Reshaping a minibinder for an ATP synthase delta/epsilon subunit

A binder for this site must cover oily side chains on both strands and helices while accommodating the charged groups and exposed backbone around them. Burying nonpolar surface is generally favorable, but a polar group that loses its water needs a new partner. The target is an alveolate protein containing the N-terminal domain of the ATP synthase F1 delta/epsilon subunit.

Target sequence: MSLRASRLLRAGLLPSANTPAGITNRLLLTMGSPRENIFYLKPIDSVTVPGTEGTFTITNNHSLVISQLSPGVITVRDGTELKDFFISDGFVFFNQPSDGTGCCRAEISGVELVPKEALDKDRAAQLLSEVQSAAKETEWDKVKAQLGTNLLNQVIKHAD

The starting binder has 88 residues and four helices: DRRERLRKRNEFYRELMPLVPKPEEREKFESSDSSKVRRRYARFLLLALLALEIIERLNSDDDDDEEEIRRLIARVTKEFRDMFFEDQ

Structure prediction before any mutation:
């Protein structure tokens, strides 16, 4: 994150109501897809995300981020508790607090989000074969093959 | 058109991703025709377009667009919250 980006993101923060009562100096995670909300202002220690330029970890600090996410695993850590999710595509926004609580906010939205434990490795391998063998007559067919291959390779890599 | 390409990409992943979970985990994807879900995907498309524009401008060395970037950040924050908190 450049100094320009840090300055502009800090200056553009909107007031946020609804910091949970009695919570200070915690990272608050809101995460979901259009299909469902998974977390809403949940206090956590960190979230690790698959950015398009590499995997990185967000904590309750003054770093400002807006980043595009690629298919991969999101890991949410709260103490000894780890929860893994698979995201297809998405974005993460990080905002500093405007309410004096010291609680920064991470906001993650993806096209689809599923628990990592739900992934079926064998099914993903079958789908990958189908995507790769499909006819590629149009430019869109070629793009679909790339998108499908990227997604399914990441599923196969991370599924147990 | 950038909007149309992104819409098609999002729709492709929306179609592919439900096929990947174990069969017993696919139940949540079977609720396929909710006007609320369709509206939320339309809002997600707008959010994604705004986010990509912000990222492109922030990666630029041009400082003369700061006020526009601030407006885009405010708008993407609003769209994110509206998507999560819109009642039917």

Every structure and effect on binding described here comes from computer prediction, not from measurement. Each trial modifies the running best, and its changes are carried forward only if predicted binding improves.

Trial 1. The binder's Phe84, in helix 4, changes to Tyr. The original ring lies against the target's Thr30, Met31, Gly32 and Asn37. Predicted affinity is essentially unchanged. Tyrosine keeps these neighbors and hydrogen-bonds to the target backbone at Gly32 and Ile108, but the new bonds may only repay the cost of taking its hydroxyl out of water.

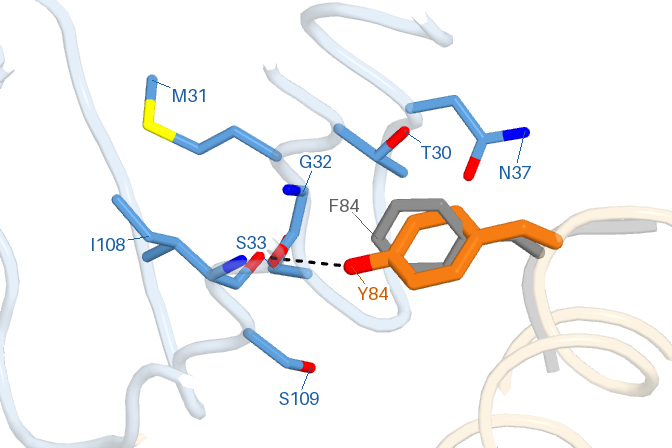
Phe84 to Tyr near the target's Thr30, Gly32, Asn37 and Ile108, with the old side chain gray, the new one orange and target residues blue. Each close-up shows one of several predicted models, with close polar atoms joined by dashes; the description keeps to bonds found in a majority of the models.

Trial 2. The same Phe84 changes to Leu, replacing the ring beside the target's Thr30 to Gly32 with a smaller, branched group. This is predicted to be tolerated. Leucine touches the target's Gly32 and Ser33, while the binder's Phe85 takes up contact with Thr30. An aromatic ring appears unnecessary at position 84.

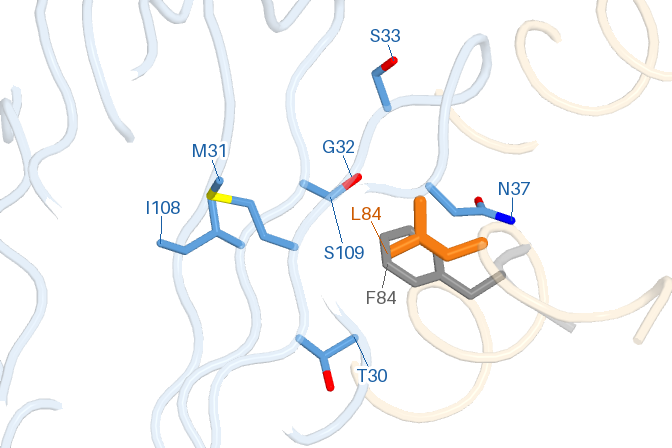
Phe84 to Leu beside the target's Thr30, Gly32 and Ser33.

Trial 3. The binder's Glu25 changes to Asp, Phe44 to Tyr and Leu52 to Gln. Glu25, in helix 2, touches the target's Ala118. In helix 3, Phe44 rests on the target's Pro34 and Ser109 to Val111, and Leu52 on Phe91. The calculation shows no preference. Asp25 and Tyr44 retain their partners, whereas Gln52 leaves Phe91, suggesting that this last contact is dispensable.

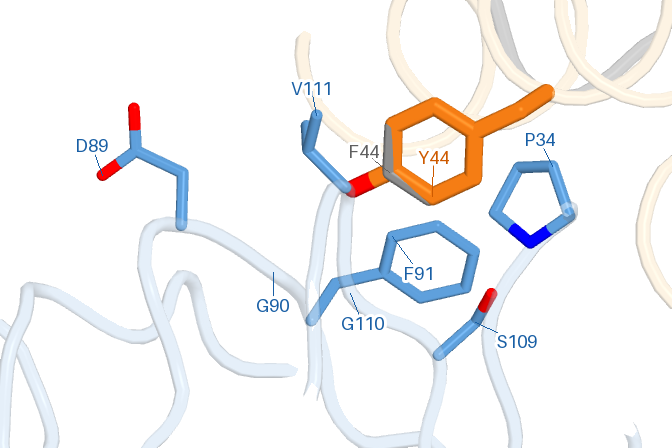
Phe44 to Tyr among the target's Pro34, Ser109, Gly110 and Val111.

Trial 4. In binder helix 1, Lys8 changes to Val, Phe12 to Gln and Tyr13 to Thr. Lys8 touches the target's Trp140, Phe12 spans Trp140, Lys144, Leu147 and Gly148, and Tyr13 meets Ser88, Asp89, Leu147 and Leu151. The design is predicted to bind about as well as before. Val8 stays on Trp140, Gln12 hydrogen-bonds to the Lys144 backbone, and Thr13 touches Val111, Glu112 and Leu151. These contacts may compensate for the missing rings.

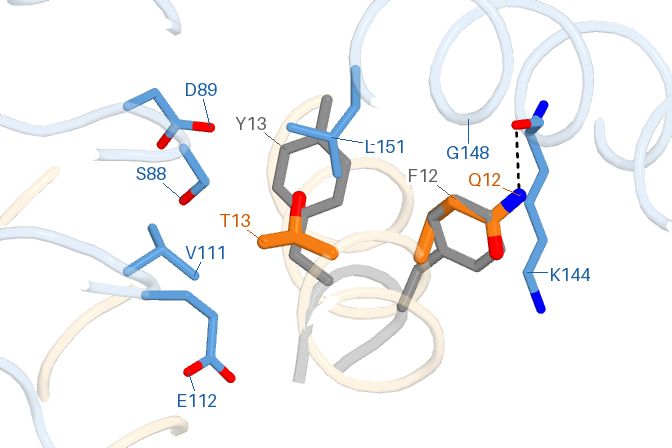
Tyr13 to Thr and Phe12 to Gln near the target's Val111, Lys144, Gly148 and Leu151.

Trial 5. The binder's Pro21, in the loop after helix 1, changes to Val. The proline touches the target's Ala118. Predicted affinity increases, and this design becomes the running best. Valine reaches the target's Val114, and the binder's Val20, Glu25 and Phe29 gain contacts with Ala124, Val114 and Glu112, respectively. Removing the proline's constraint probably lets the loop and its neighbors settle against this largely nonpolar patch.

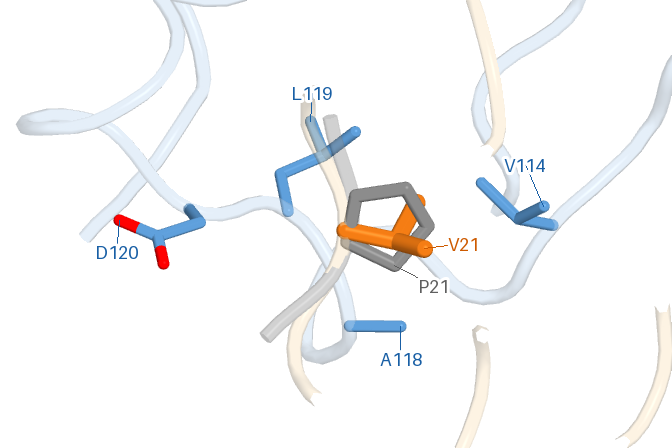
Pro21 to Val beside the target's Val114 and Ala118.

Trial 6. The binder's Arg40 changes to Lys, Ala74 to Glu and Phe84 to Tyr. Arg40, in helix 3, hydrogen-bonds to the target's Asn37 and the backbone of Ser33 and Pro34. Ala74 makes a backbone bond with the target's Gly12, and Phe84 lies along Thr30 to Gly32. There is no predicted gain or loss. Lys40 merely touches Pro34, and Glu74 has no stable partner. Tyr84 bonds to Gly32 and Ser109, perhaps offsetting the lost hydrogen bonds.

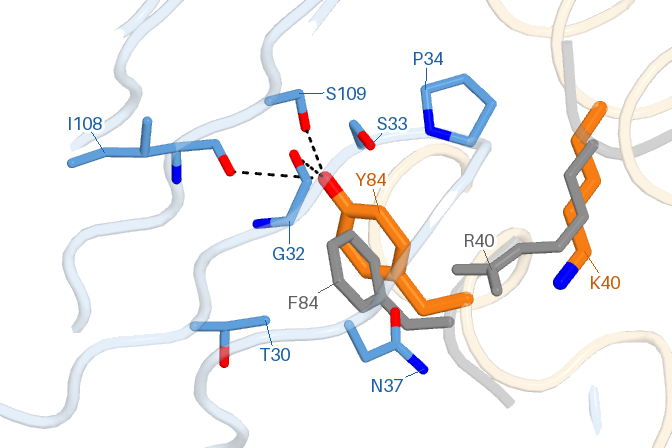
Phe84 to Tyr and Arg40 to Lys near the target's Gly32, Pro34, Asn37 and Ser109.

Trial 7. The binder's Leu52 changes to Ala, Phe80 to Leu and Phe85 to Asn. Leu52 contacts the target's Phe91, while in helix 4 Phe80 covers Glu107 to Ser109 and Phe85 meets Tyr40. The set is neutral in the calculation. Ala52 loses Phe91, but Leu80 reaches both Phe91 and Phe93, and Asn85 hydrogen-bonds to Tyr40. The target's aromatic patch remains covered, which may explain the tolerance.

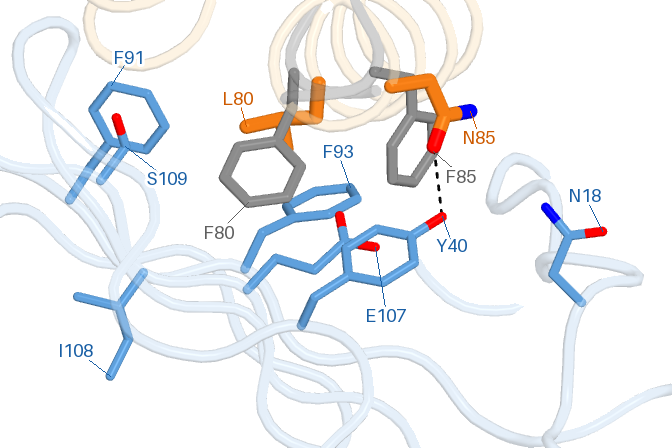
Phe80 to Leu and Phe85 to Asn near the target's Tyr40, Phe91, Phe93 and Glu107.

Trial 8. The binder's Phe44 changes to Tyr, Ile55 to Pro and Ile73 to Lys. Phe44 sits by the target's Pro34 and Val111, Ile55 against Ile66, Ser67 and Phe91, and Ile73 against Leu8, Leu9, Gly12 and Leu13. The result is a predicted loss. Tyr44 keeps its contacts, Pro55 retains only Ile66, and Lys73 hardly reaches the target. Since Tyr44 was tolerated earlier, suspicion falls on the other changes, especially a proline that could distort helix 3.

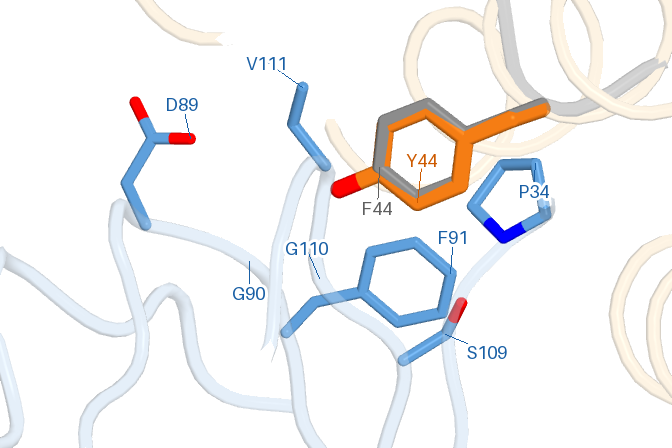
Phe44 to Tyr near the target's Pro34, Phe91 and Val111.

Trial 9. The binder's Val20 changes to Phe, Phe80 to Tyr and Phe85 to Leu. Val20, at the end of helix 1, touches the target's Ala124 and Val155, Phe80 lies on Glu107 to Ser109, and Phe85 on Tyr40. Predicted affinity holds level. Phe20 additionally reaches Leu119, Arg123, Leu151 and Leu152, Tyr80 shifts toward Leu13, Leu14 and Thr30, and Leu85 only grazes Tyr40. The binder's Tyr13 and Leu16 lose contacts, so the larger ring may simply redistribute the packing.

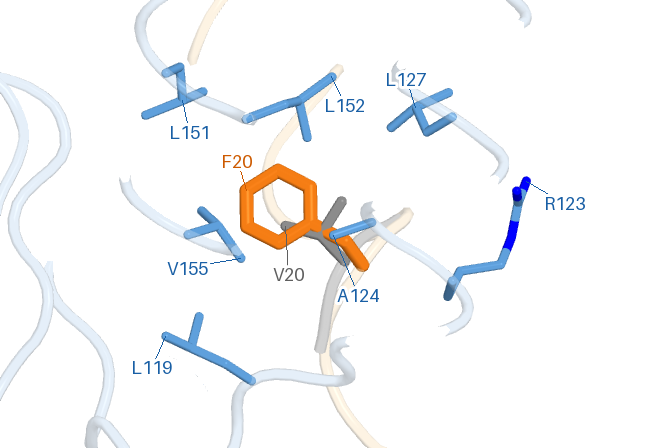
Val20 to Phe among the target's Leu119, Ala124, Leu151 and Val155.

Trial 10. The binder's Val37, in helix 3, changes to Arg. The valine touches the target's Arg35. The calculation neither favors nor disfavors the change. Arg37 still contacts Arg35, and the binder's Glu25 forms a salt bridge with that target residue, while the binder's Phe29 and Ser32 lose hydrogen bonds to it. This looks like an even exchange of polar partners.

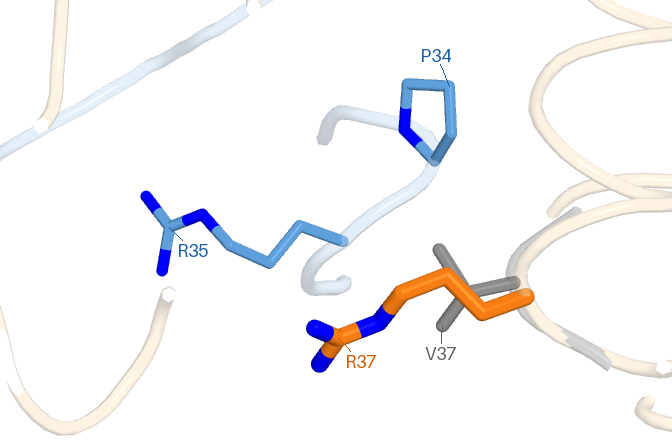
Val37 to Arg beside the target's Pro34 and Arg35.

Trial 11. The binder's Val21 changes to Ile, Asp63 to Glu and Ile73 to Val. Val21 touches the target's Val114. In helix 4, Asp63 forms a salt bridge with the target's Arg4, and Ile73 lies against Leu8, Leu9, Gly12 and Leu13. Together they are predicted to be tolerated. Ile21 covers Val114 and Ala118, Glu63 loses the salt bridge, and Val73 has no persistent contact. The target's N-terminal stretch apparently contributes little.

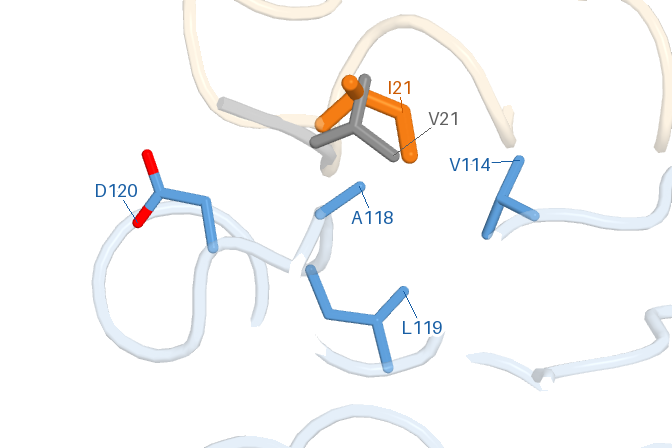
Val21 to Ile beside the target's Val114 and Ala118.

Trial 12. The binder's Phe12 changes to Val. Its ring lies along the target helix at Lys144, Leu147 and Gly148. Predicted binding stays about the same. Valine touches Trp140, Lys144 and Leu147, although the binder's Tyr13 loses its hold on Leu147. As with glutamine earlier, this surface seems not to need a large ring.

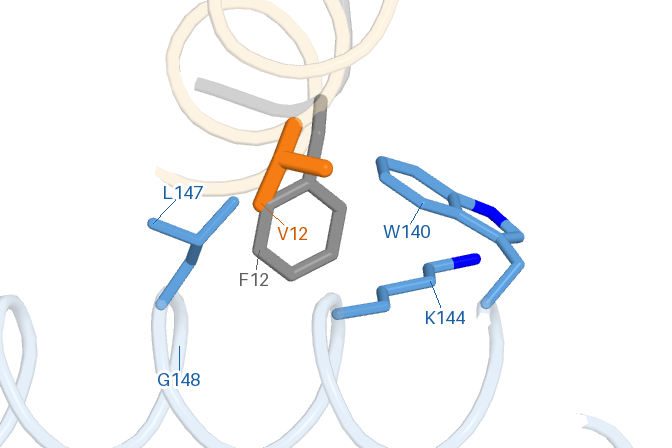
Phe12 to Val near the target's Trp140, Lys144 and Leu147.

Trial 13. The binder's Tyr41 changes to Asn, Leu58 to Gln and Phe85 to Tyr. Tyr41, in helix 3, touches the target's Pro34 and hydrogen-bonds to Glu112 and the Val111 backbone. Leu58 meets the target's Ala5, Leu8 and Leu9, and Phe85 meets Tyr40. The combination is favored by the calculation, and all three changes join Val21 in the running best. Asn41 keeps only Pro34, and Gln58 has no lasting contact. Tyr85 hydrogen-bonds to Thr30 and Glu107 while resting against Tyr40 and Leu41. Its well-partnered hydroxyl is a plausible source of the gain, but no trial isolates it.

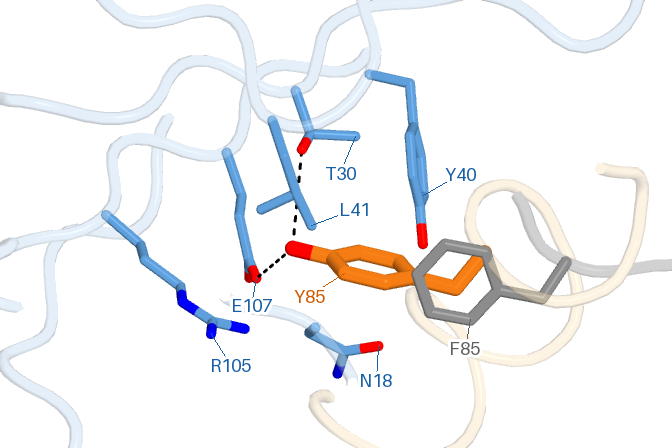
Phe85 to Tyr among the target's Thr30, Tyr40, Leu41 and Glu107.

Trial 14. The binder's Ile54 changes to Val, Phe80 to Lys and Phe84 to Ala. Ile54, in helix 3, touches the target's Ile66. Phe80 covers Thr30, Phe93 and Glu107 to Ser109, and Phe84 covers Gly32, Ser33 and Ser109. Predicted affinity decreases. Val54 keeps Ile66, but Lys80 offers only a salt bridge to Glu107, and Ala84 loses steady contact. Both positions accepted leucine or tyrosine earlier, so losing nonpolar bulk at the two together is a likely cause.

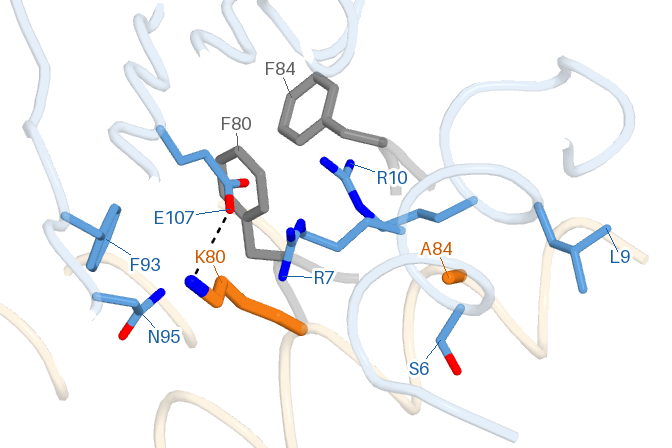
Phe80 to Lys and Phe84 to Ala, with the target's Phe93, Asn95 and Glu107.

Trial 15. In binder helix 1, Phe12 changes to Val, Tyr13 to Pro and Leu19 to Ile. Phe12 touches the target's Lys144, Leu147 and Gly148, Tyr13 fits among Pro71, Ser88, Asp89, Leu147 and Leu151, and Leu19 meets Arg123 and Leu127. The design is predicted to bind far worse. Val12 and Ile19 keep most of their neighbors, but Pro13 scarcely brushes Ser88 and Leu151. Val12 and Thr13 were tolerated earlier, so the likeliest cause is proline, which lacks the backbone NH that a helix needs.

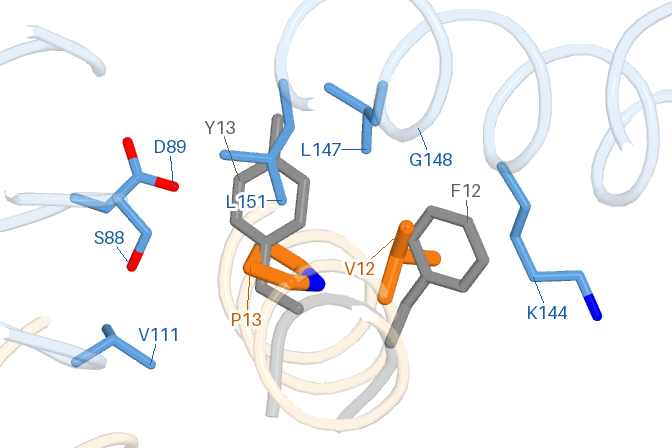
Tyr13 to Pro and Phe12 to Val near the target's Ser88, Lys144, Leu147 and Leu151.

Trial 16. The binder's Arg14 changes to Trp, Phe44 to Gln and Ala48 to Tyr. Arg14, in helix 1, only skims the target's Val111 and Glu112. Phe44 covers Pro34, Phe91 and Ser109 to Val111, and Ala48 sits against Phe91. The calculation disfavors this set. New hydrogen bonds link Trp14 to the Val111 backbone, Gln44 to Ser109 and Tyr48 to Asp89, yet Gln44 gives up most of the ring's packing. That loss, or crowding by the added rings, may outweigh the bonds.

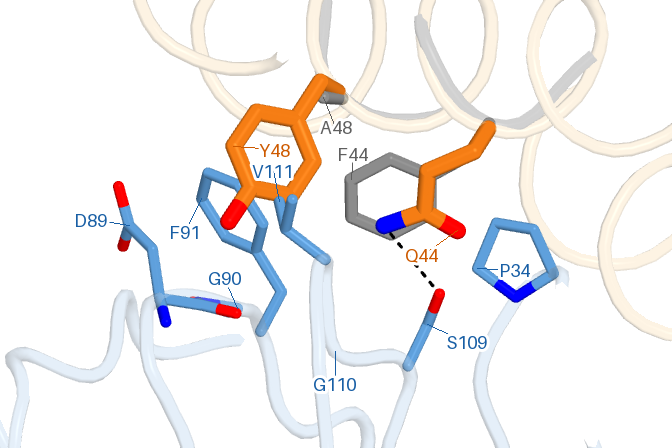
Phe44 to Gln and Ala48 to Tyr near the target's Asp89, Phe91, Ser109 and Val111.

Trial 17. The binder's Leu47, in helix 3, changes to Lys. The leucine rests on the target's Phe93. This is predicted to be damaging. Lysine keeps Phe93, forms a salt bridge with Glu107 and hydrogen-bonds to Ser109. However, the binder's Tyr85 loses its bond to Glu107, Phe80 leaves Phe93, and Phe84 leaves Ser109. The charge probably costs too much to bury and competes with existing partners.

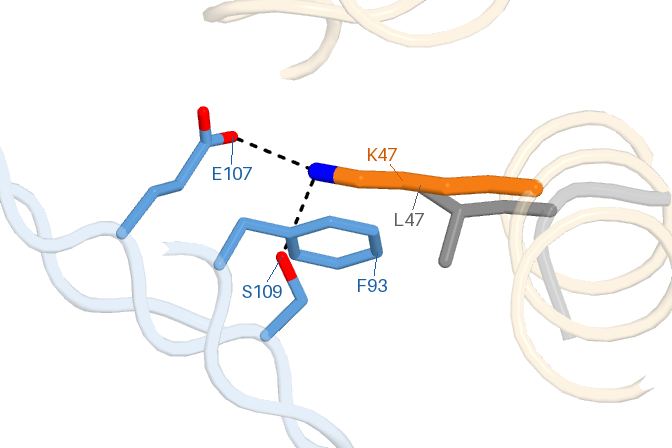
Leu47 to Lys beside the target's Phe93, Glu107 and Ser109.

The best design overall comes from trial 13 and carries Pro21 to Val, Tyr41 to Asn, Leu58 to Gln and Phe85 to Tyr. It is predicted to bind better than the start, with a confidently modelled interface.

Final sequence: DRRERLRKRNEFYRELMPLVVKPEEREKFESSDSSKVRRRNARFLLLALLALEIIERQNSDDDDDEEEIRRLIARVTKEFRDMFYEDQ

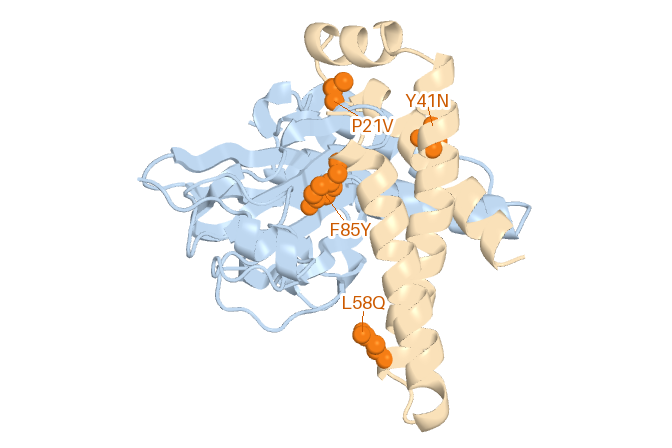
The final complex, with the target pale blue, the binder pale orange and side chains that differ from the start as orange spheres.

The predictions favor nonpolar cover over the target's strands, around Phe91, Phe93 and Ser109. Leucine is preferred to lysine at binder position 47. Grouped changes also point to an aromatic ring at 44 and substantial hydrophobic side chains at 80 and 84, while Ala48, Ala51 and Ile55 complete the modelled surface. At its edge, Tyr85 can pair with the target's Thr30 and Glu107, although its benefit is inseparable from that of Asn41 and Gln58.

Near the target's Val114 and Ala118, the predictions favor valine over proline at binder position 21, with isoleucine also tolerated. Binder helix 1 holds the target's Leu147, Leu151 and Leu152 through Tyr13, Leu16 and Met17, with latitude at positions 8 and 12. Contacts with the target's N-terminal stretch appear expendable. The calculations argue against proline within the contacting helices, lysine on the nonpolar face, and trading established packing for extra hydrogen bonds or salt bridges.